The target was a DUF427 domain-containing protein from Kitasatospora, possibly just one domain of it.

Target sequence: MADQRADHGTRPGAAPDLSAAGSVHHINAGILVEPGRGRIVVRAGDTVLADSQRPIVVLEGRYPVRYYIPPEDVRRELLAPSWESTYCPYKGNAVHYALASHGEGGSIAWSYPVPLSGMEALTGLIAFYQERVDIDVEPSD

Its site combined nonpolar and aromatic side chains on strands with a charged helical edge and neighbouring loops. The binder was a nanobody, numbered here sequentially rather than by an antibody scheme.

Starting binder: QVQLVESGGGLVQAGGSLRLSCAASGSISRFILIGWYRQAPGKQRELVAAILISGYIYYADSVKGRFTLSRDNAKNTVYLQMNSLKPEDTAVYYCNVESPYNYWGQGTQVTVSS

Predicted structure:
């Protein structure tokens, strides 16, 4: 069941252990929410945007694995609000962020400030578009 | 730097109404979220109502239909109209703006007597 898609330094196929996860939930669309195992470093070019050892991992069937990072582990001074808004019928209304240095550049990140019922573990966490930033996943021991 | 000033709190009888105001001062061109939290003695701070940058307005289940959040865009001010107040609405109410850091006011006390 559930594998961890290989990113830099991560072996594929590891099943998540949900037995110890307090607030992790399964929901109707087969979305799996679990505490991450390892270190996530997010970069834009040479600049580190986030460095966290406590991401929440979200697995949604056909979508890429997403890493939700506590805002305390994100260099939020490097981000600015973006006008982009999206809605997920399972997670709710997403707000978006762009790089502050690029002014009105496109969004590189999003969060759910008021997630729908069942997704409370994601409240205020920040996820980055993997195709727009560099995300390195390092396994924890 | 953003400063938030709340006003409009006070003592009111159950079933009554209050209107809270939150004026943001300082330079803020965009926000992620602006709204109201509350904290009763011995309880965790909870989100009461908020408007997101998209225009979506959230209400906690406990206040839906009784509280109305509105914004005067020209004045960077949000209002929380609180109708049909109950003793369990008694709390310190805090204005909050995220952009993307969280900024908080000092709070305004709302007390609803039986």
């Amino acid at each position: 069941m559930a594998d961890q898609r290989a990113d830099h330094g991560t072996r594929p196929g590891a099943a998540p252990d949900l037995s110890a996860a307090g607030s992790v939930h399964h929901i109707n669309a087969g979305i799996l929410v679990e505490p991450g195992r390892g270190r996530i470093v997010v970069r834009a070019g040479d600049t580190v945007l986030a460095d966290s050892q406590r991401p929440i991992v979200v697995l949604e069937g056909r979508y890429p694995v997403r890493y939700y990072i506590p805002p305390e582990d994100v260099r939020r001074e490097l981000l600015a609000p973006s006008w982009e808004s999206t809605y997920c019928p399972y997670k709710g209304n997403a707000v978006h962020y762009a790089l502050a240095s690029h002014g009105e550049g496109g969004s590189i990140a999003w969060s759910y400030p008021v997630p729908l019922s069942g997704m409370e573990a994601l409240t205020g966490l920040i996820a980055f578009y993997q195709e727009r930033v560099d995300i390195d996943v390092e396994p924890s021991d | 730097q953003v400063q938030l000033v709340e006003s409009g709190g006070g003592l009111v009888q159950a079933g009554g109404s209050l209107r809270l105001s939150c004026a943001a001062s300082g330079s803020i061109s965009r926000f992620i979220l602006i709204g109201w939290y509350r904290q009763a003695p011995g309880k965790q701070r909870e989100l009461v109502a908020a408007i997101l940058i998209s225009g979506y307005i959230y209400y906690a289940d406990s206040v839906k239909g009784r509280f109305t959040l509105s914004r005067d865009n020209a004045k960077n001010t949000v209002y929380l109209q609180m109708n049909s107040l109950k003793p369990e609405d008694t709390a310190v109410y805090y204005c909050n703006v995220e952009s993307p850091y969280n900024y908080w006011g000092q709070g305004t006390q709302v007390t609803v007597s039986s």

Initially, the binder's CDR1 lay over target Pro81, Val95 and Tyr97, CDR2 reached toward Asn93, Pro113 and Val114, and CDR3 met Arg76 and Glu77. All structures and outcomes below were computed, and none was tested experimentally. Each variant was built on, and compared with, the best design so far, called the parent sequence.

## Variant 1: position 32

There was reason to expect that p.Ile32Tyr would weaken binding. Binder Ile32 in CDR1 had packed against target Pro81, Val95 and Tyr97, whereas the mutant could not be placed reliably. A large phenolic ring may have fitted this mostly nonpolar patch poorly.

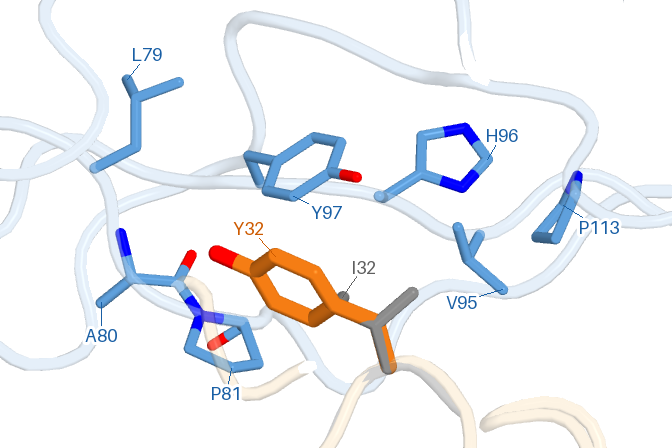
The p.Ile32Tyr mutation overlaid on the earlier pose near target Pro81, Val95 and Tyr97, with the old side chain gray, the new orange and target residues blue. In every panel, a dashed line is a polar contact in that particular model; the discussion ignores those that don't recur across predictions.

## Variant 2: position 99

With p.Ser99Arg, the complex was predicted to be about as stable as before. Both serine and arginine at this CDR3 position only grazed target Pro81, so the added length and charge apparently found no use. The parent sequence was kept.

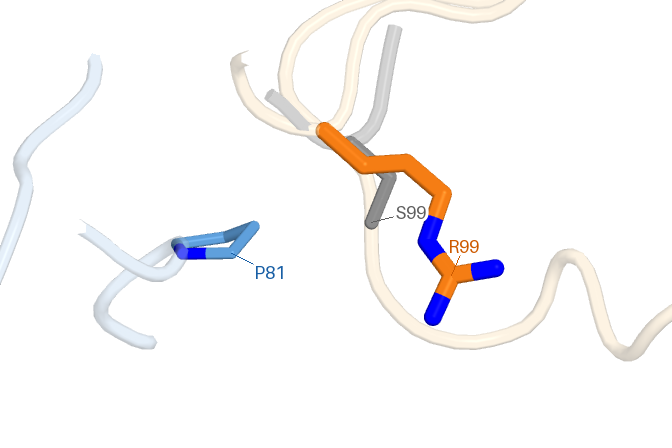
The p.Ser99Arg mutation beside target Pro81.

## Variant 3: position 56

The binder bearing p.Tyr56Leu was predicted to engage the target less tightly than the parent sequence. Its CDR2 tyrosine had rested against target Asn93 and Val114, and leucine gave no trustworthy pose. A broad aromatic face may have covered this surface better than a branched chain.

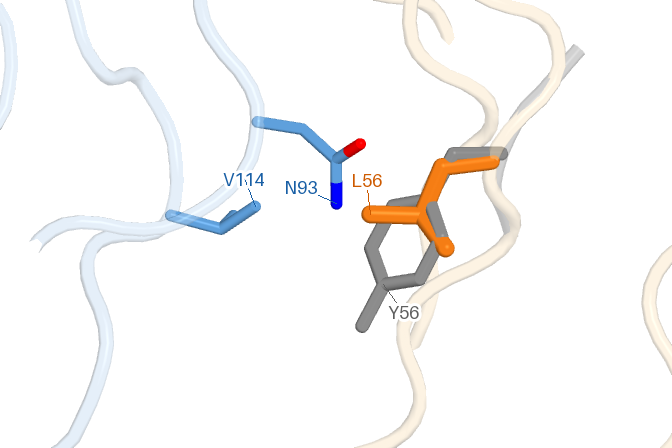
The p.Tyr56Leu mutation overlaid on the earlier pose, with target Asn93 and Val114.

## Variant 4: position 58

The p.Tyr58Val variant showed poorer predicted binding. Binder Tyr58, also in CDR2, had packed against target Val114, and the mutant's position was uncertain. Valine was nonpolar but perhaps too short to reach that loop.

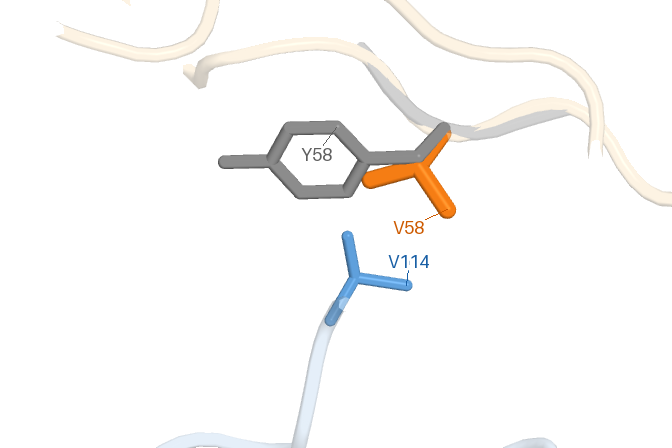
The p.Tyr58Val mutation overlaid on the earlier pose near target Val114.

## Variant 5: positions 31 and 32

There was reason to expect that p.Phe31Leu + p.Ile32Met would weaken binding. In CDR1, Phe31 had only brushed target Pro81, while Ile32 contacted Pro81, Val95 and Tyr97. No dependable pose emerged. Flexible methionine may have packed less well, or Phe31 may have supported the loop, but the effects could not be separated.

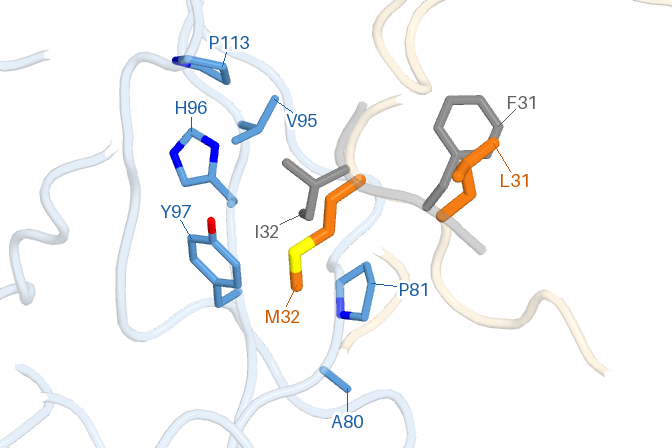
The p.Phe31Leu + p.Ile32Met mutations overlaid on the earlier pose near target Pro81, Val95 and Tyr97.

## Variant 6: positions 53 and 56

With p.Ile53Pro + p.Tyr56Ile, the complex was expected to be less stable. Binder Ile53 had lain against target Trp83 and Val95, and Tyr56 against Asn93 and Val114. The new arrangement remained unresolved. Proline could have distorted CDR2, although losing the ring at 56 had already been unfavorable alone.

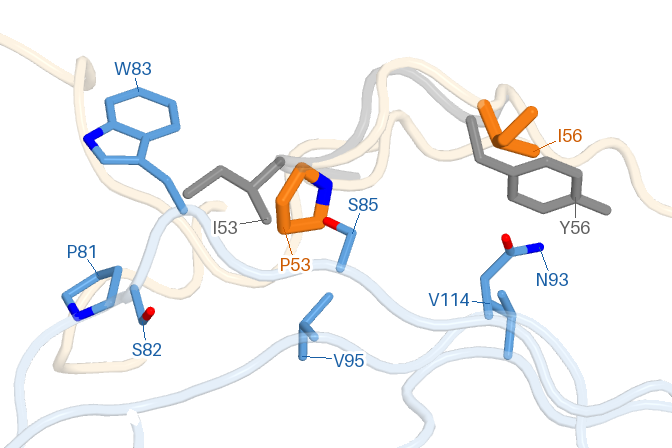
The p.Ile53Pro + p.Tyr56Ile mutations overlaid on the earlier pose near target Trp83, Asn93, Val95 and Val114.

## Variant 7: position 100

The binder bearing p.Pro100Arg was predicted to hold the target less tightly than the parent sequence. Pro100 in CDR3 had nestled against target Arg76, Leu79 and Tyr97, and the mutant had no convincing placement. Arginine removed a backbone constraint and brought positive charge near Arg76, either of which might have hurt.

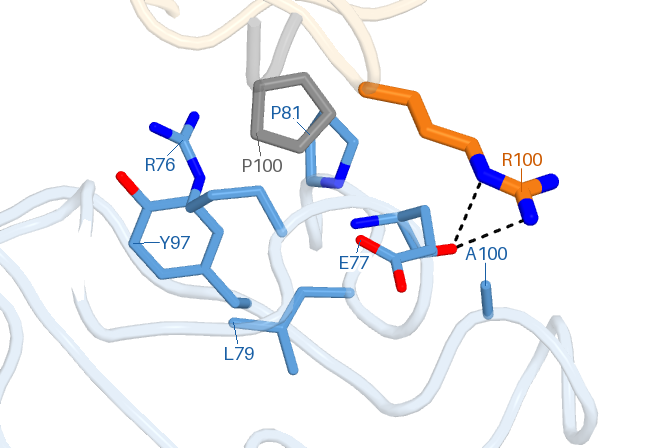
The p.Pro100Arg mutation among target Arg76, Glu77, Leu79 and Tyr97.

## Variant 8: position 54

The p.Ser54Asn variant showed better predicted binding and became the parent sequence. The CDR2 serine had scarcely reached target Ser85, whereas asparagine packed against it and hydrogen-bonded to both Ser85 and Asn93. The longer amide, able to donate and accept hydrogen bonds, probably suited this polar corner well enough to outweigh a lost contact between binder Ile53 and target Val95.

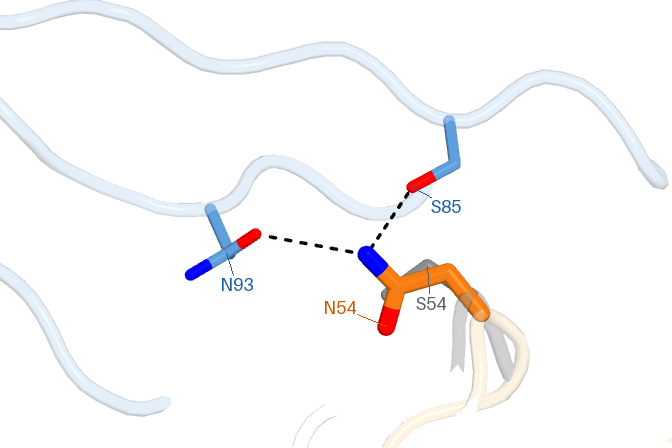
The p.Ser54Asn mutation with target Ser85 and Asn93.

## Variant 9: positions 32 and 98

There was reason to expect that p.Ile32Leu + p.Glu98Tyr would make binding much stronger, and both were carried forward. Leucine retained the packing against target Pro81, Val95 and Tyr97. In CDR3, glutamate had hardly contacted target Tyr97, but tyrosine both packed against it and hydrogen-bonded to it. Binder Leu33 also gained contact with target Pro113, and the binder's Pro100 backbone bonded to target Arg76. The new ring offered a plausible explanation, although neither mutation was tested alone.

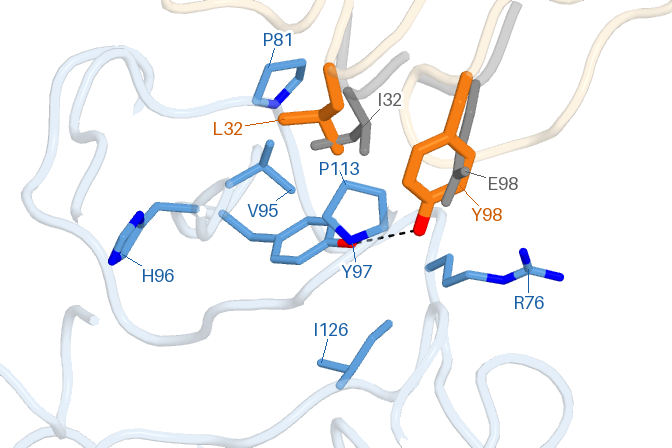
The p.Ile32Leu + p.Glu98Tyr mutations near target Pro81, Val95 and Tyr97.

## Variant 10: positions 53 and 102

With p.Ile53Ser + p.Asn102Asp, the complex was predicted to be more stable, giving a new parent sequence. Position 53 gave up its packing against target Trp83 and merely skimmed Val95. In CDR3, Asn102 had lacked a persistent contact, whereas aspartate formed a salt bridge with target Arg76. The pose shifted, and binder Pro100 gained target Ala80. Charge pairing may have helped, but so might the smaller residue at 53.

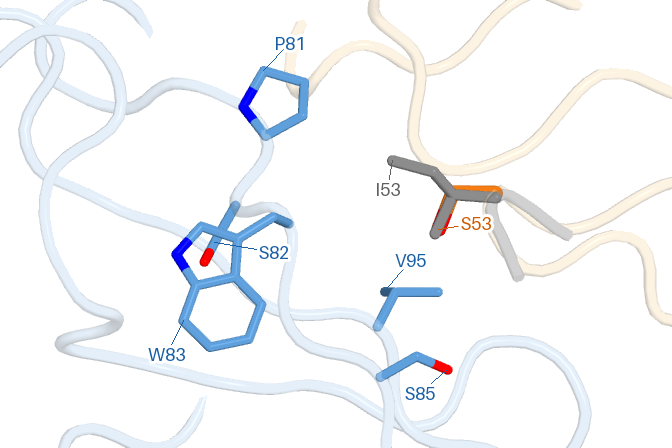
The p.Ile53Ser mutation near target Trp83, Ser85 and Val95.

## Variant 11: positions 98 and 100

The binder bearing p.Tyr98Gln + p.Pro100Ser was predicted to engage the target far less tightly than the parent sequence. Glutamine lost both interactions with target Tyr97. Serine lost the backbone hydrogen bond to target Arg76 and replaced proline's packing against Arg76, Leu79, Ala80 and Tyr97 with glancing contacts as the binder moved. Removing two neighbouring supports probably loosened CDR3.

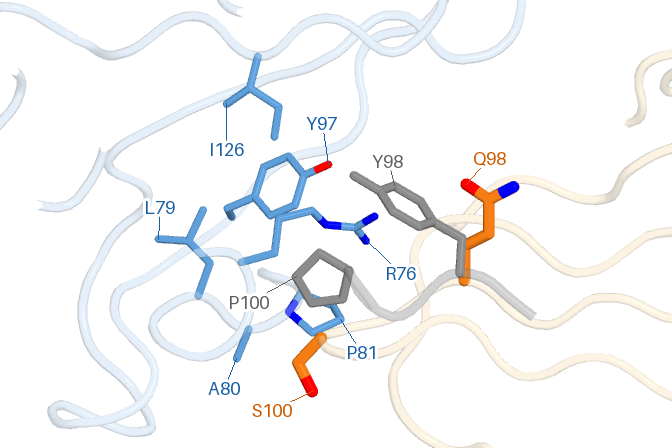
The p.Tyr98Gln + p.Pro100Ser mutations near target Arg76, Leu79, Ala80 and Tyr97.

## Variant 12: position 58

The p.Tyr58Phe variant showed essentially unchanged predicted binding and was not adopted. Phenylalanine packed against target Val114 as tyrosine had. Together with the earlier valine result, this suggested that the ring mattered and the hydroxyl was dispensable.

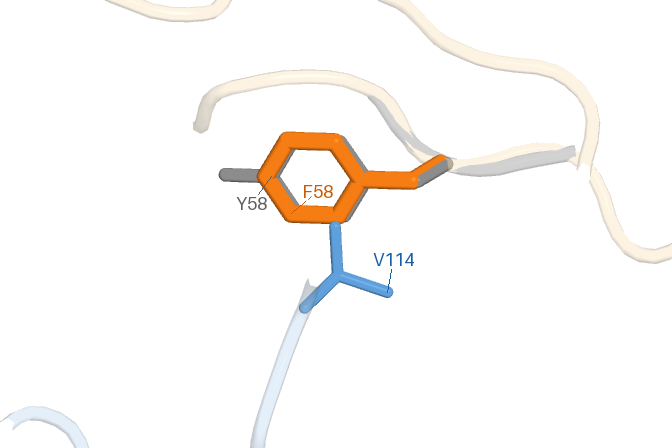
The p.Tyr58Phe mutation beside target Val114.

## Variant 13: position 52

There was reason to expect that p.Leu52Tyr would make binding much weaker. Tyrosine kept this CDR2 position's contacts with target Val95 and Pro113 and added Asn93, while binder Leu47 reached target Val114. However, binder Asn54 lost its hydrogen bond to target Asn93, Pro100 lost Ala80, and Asp102 lost its salt bridge with Arg76. The bulkier ring apparently gained local contact at the expense of the wider fit.

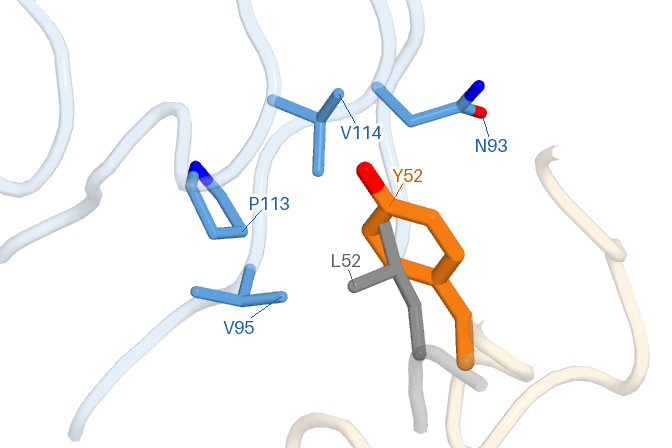
The p.Leu52Tyr mutation among target Asn93, Val95, Pro113 and Val114.

## Variant 14: positions 30 and 56

With p.Arg30Val + p.Tyr56Asn, the complex was expected to be far less stable. Binder Arg30 in CDR1 had packed against target Pro81 and hydrogen-bonded to its backbone, a bond that valine's side chain could not make. Binder Tyr56 had covered target Asn93. No credible pose was found, and either loss could have been responsible.

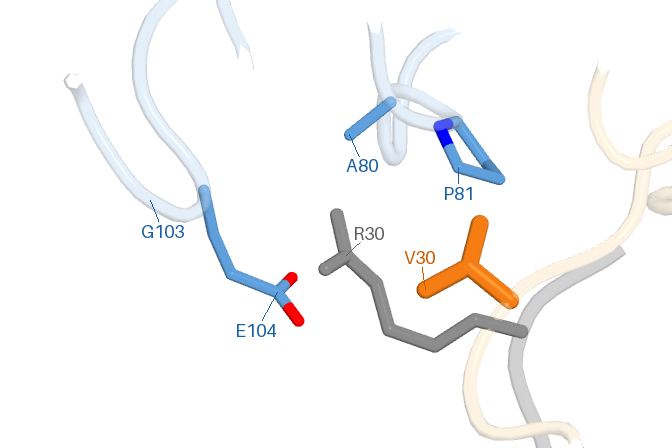
The p.Arg30Val mutation overlaid on the earlier pose near target Ala80, Pro81 and Glu104.

## Variant 15: positions 98 and 101

The binder bearing p.Tyr98Gln + p.Tyr101Leu was predicted to engage the target about as tightly as the parent sequence, which was retained. The pose shifted, and glutamine again lost contact with target Tyr97. At CDR3 position 101, tyrosine had by now packed only against target Glu77, whereas leucine reached Arg76 too. A gain there may have offset a loss at 98, or both changes may have mattered little.

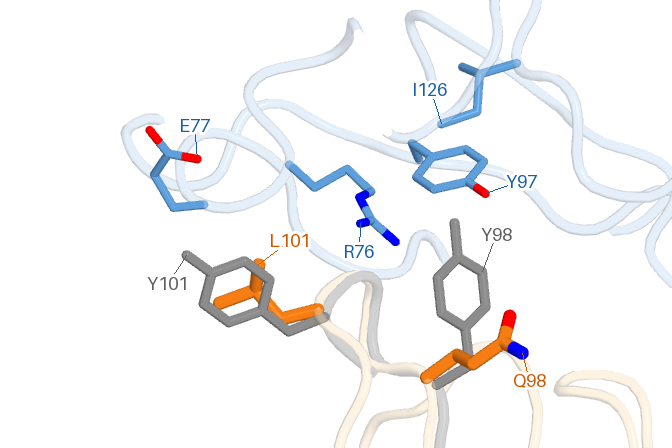
The p.Tyr98Gln + p.Tyr101Leu mutations near target Arg76, Glu77 and Tyr97.

## Variant 16: position 101

The p.Tyr101Ile variant showed better predicted binding and became the parent sequence. Like leucine, isoleucine packed against both target Arg76 and Glu77, where tyrosine had contacted Glu77 alone. Charged side chains have nonpolar stems, and a compact aliphatic residue probably fitted against these better than the ring did.

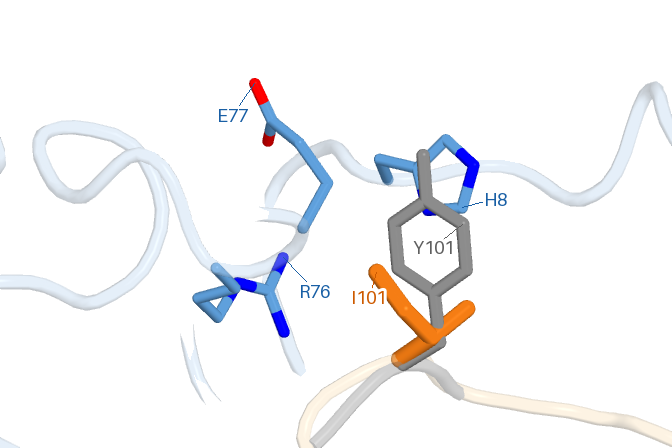
The p.Tyr101Ile mutation near target His8, Arg76 and Glu77, with the old binder overlaid on the new pose.

## Variant 17: positions 56 and 98

There was reason to expect that p.Tyr56Asn + p.Tyr98Gln would weaken binding greatly. Binder Asn56 traded packing against target Asn93 for a hydrogen bond. Binder Tyr98 had bonded to target Tyr97 and packed against both it and Arg11, but glutamine held neither. Although binder Pro100 gained target Pro81, framework residues Tyr37 and Arg45 lost their hold on the target's Arg11–Pro12 segment. The new bond apparently could not replace so much contact, though the blame could not be divided between the mutations.

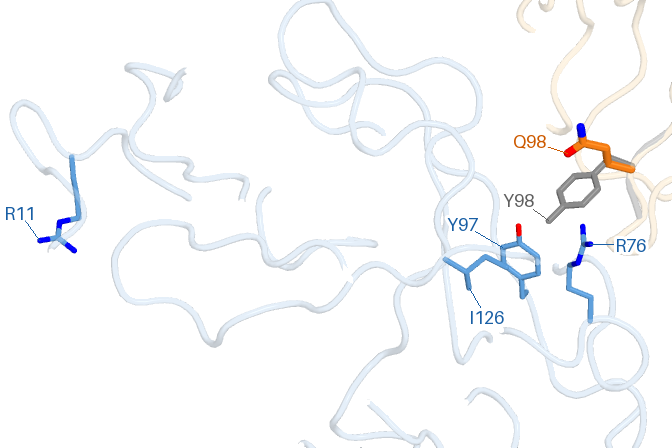
The p.Tyr98Gln mutation near target Arg11, Arg76 and Tyr97.

## Variant 18: positions 32 and 100

With p.Leu32Phe + p.Pro100Val, the complex was predicted to be much less stable. Both positions kept their partners, with phenylalanine adding target His96 and valine adding Pro81. Binder Arg30 also gained a salt bridge with target Glu104. However, binder Leu33 lost target Pro113, and Leu52 exchanged Val95 and Pro113 for Val114. Extra bulk at 32 or lost rigidity at 100 may have disturbed this nonpolar packing.

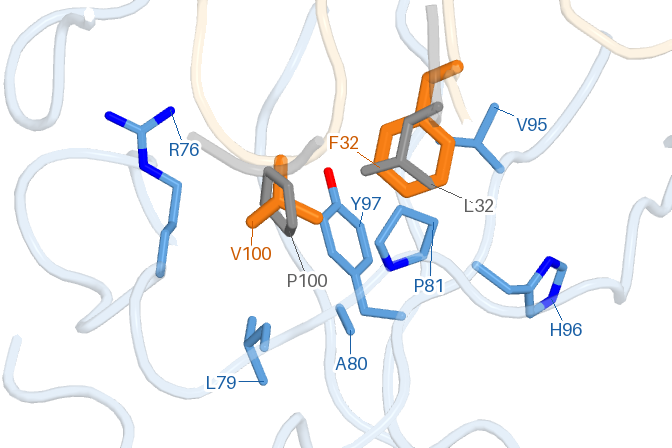
The p.Leu32Phe + p.Pro100Val mutations near target Arg76, Pro81, Val95, His96 and Tyr97.

## What the predictions favored

The best design was variant 16, carrying p.Ile32Leu + p.Ile53Ser + p.Ser54Asn + p.Glu98Tyr + p.Tyr101Ile + p.Asn102Asp. Its interface was modelled with confidence, and its predicted binding was far better than the starting binder's.

Final binder: QVQLVESGGGLVQAGGSLRLSCAASGSISRFLLIGWYRQAPGKQRELVAAILSNGYIYYADSVKGRFTLSRDNAKNTVYLQMNSLKPEDTAVYYCNVYSPIDYWGQGTQVTVSS

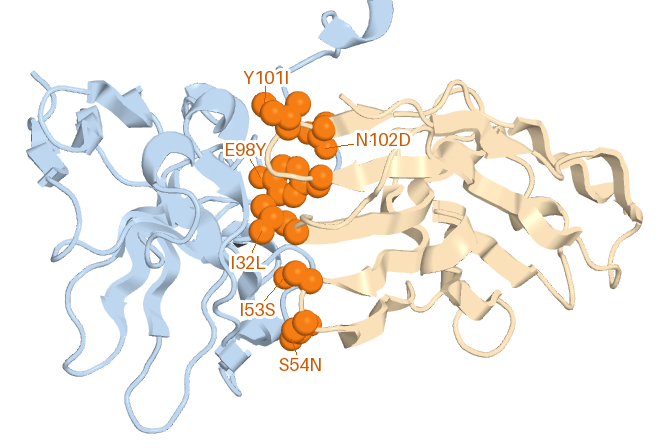
The whole final complex, with the target pale blue, the binder pale orange and side chains that differ from the start shown as orange spheres.

Over the target's Pro81, Val95, Tyr97 and Pro113, the predictions favored medium-sized aliphatic side chains, namely binder Leu32 and Leu52, with Leu33 alongside and Arg30 bonding to the Pro81 backbone. In CDR2, they favored an amide at 54 for target Ser85 and Asn93, and aromatic rings at 56 and 58 for Asn93 and Val114.

In CDR3, the preferred combination placed Tyr98 against target Tyr97, Pro100 against Arg76, Leu79 and Ala80, Ile101 against Arg76 and Glu77, and acidic Asp102 with Arg11 and Arg76. Binder Tyr37, Arg45, Asn96 and Trp104 also contacted the target's Arg11–Pro12 segment, but were never varied.

The predictions argued against aromatic bulk at 32 or 52, removing the rings at 56 or 58, and replacing Pro100, although some of that evidence came from paired mutations. They did not favor extra local contacts that came at the cost of the fit elsewhere.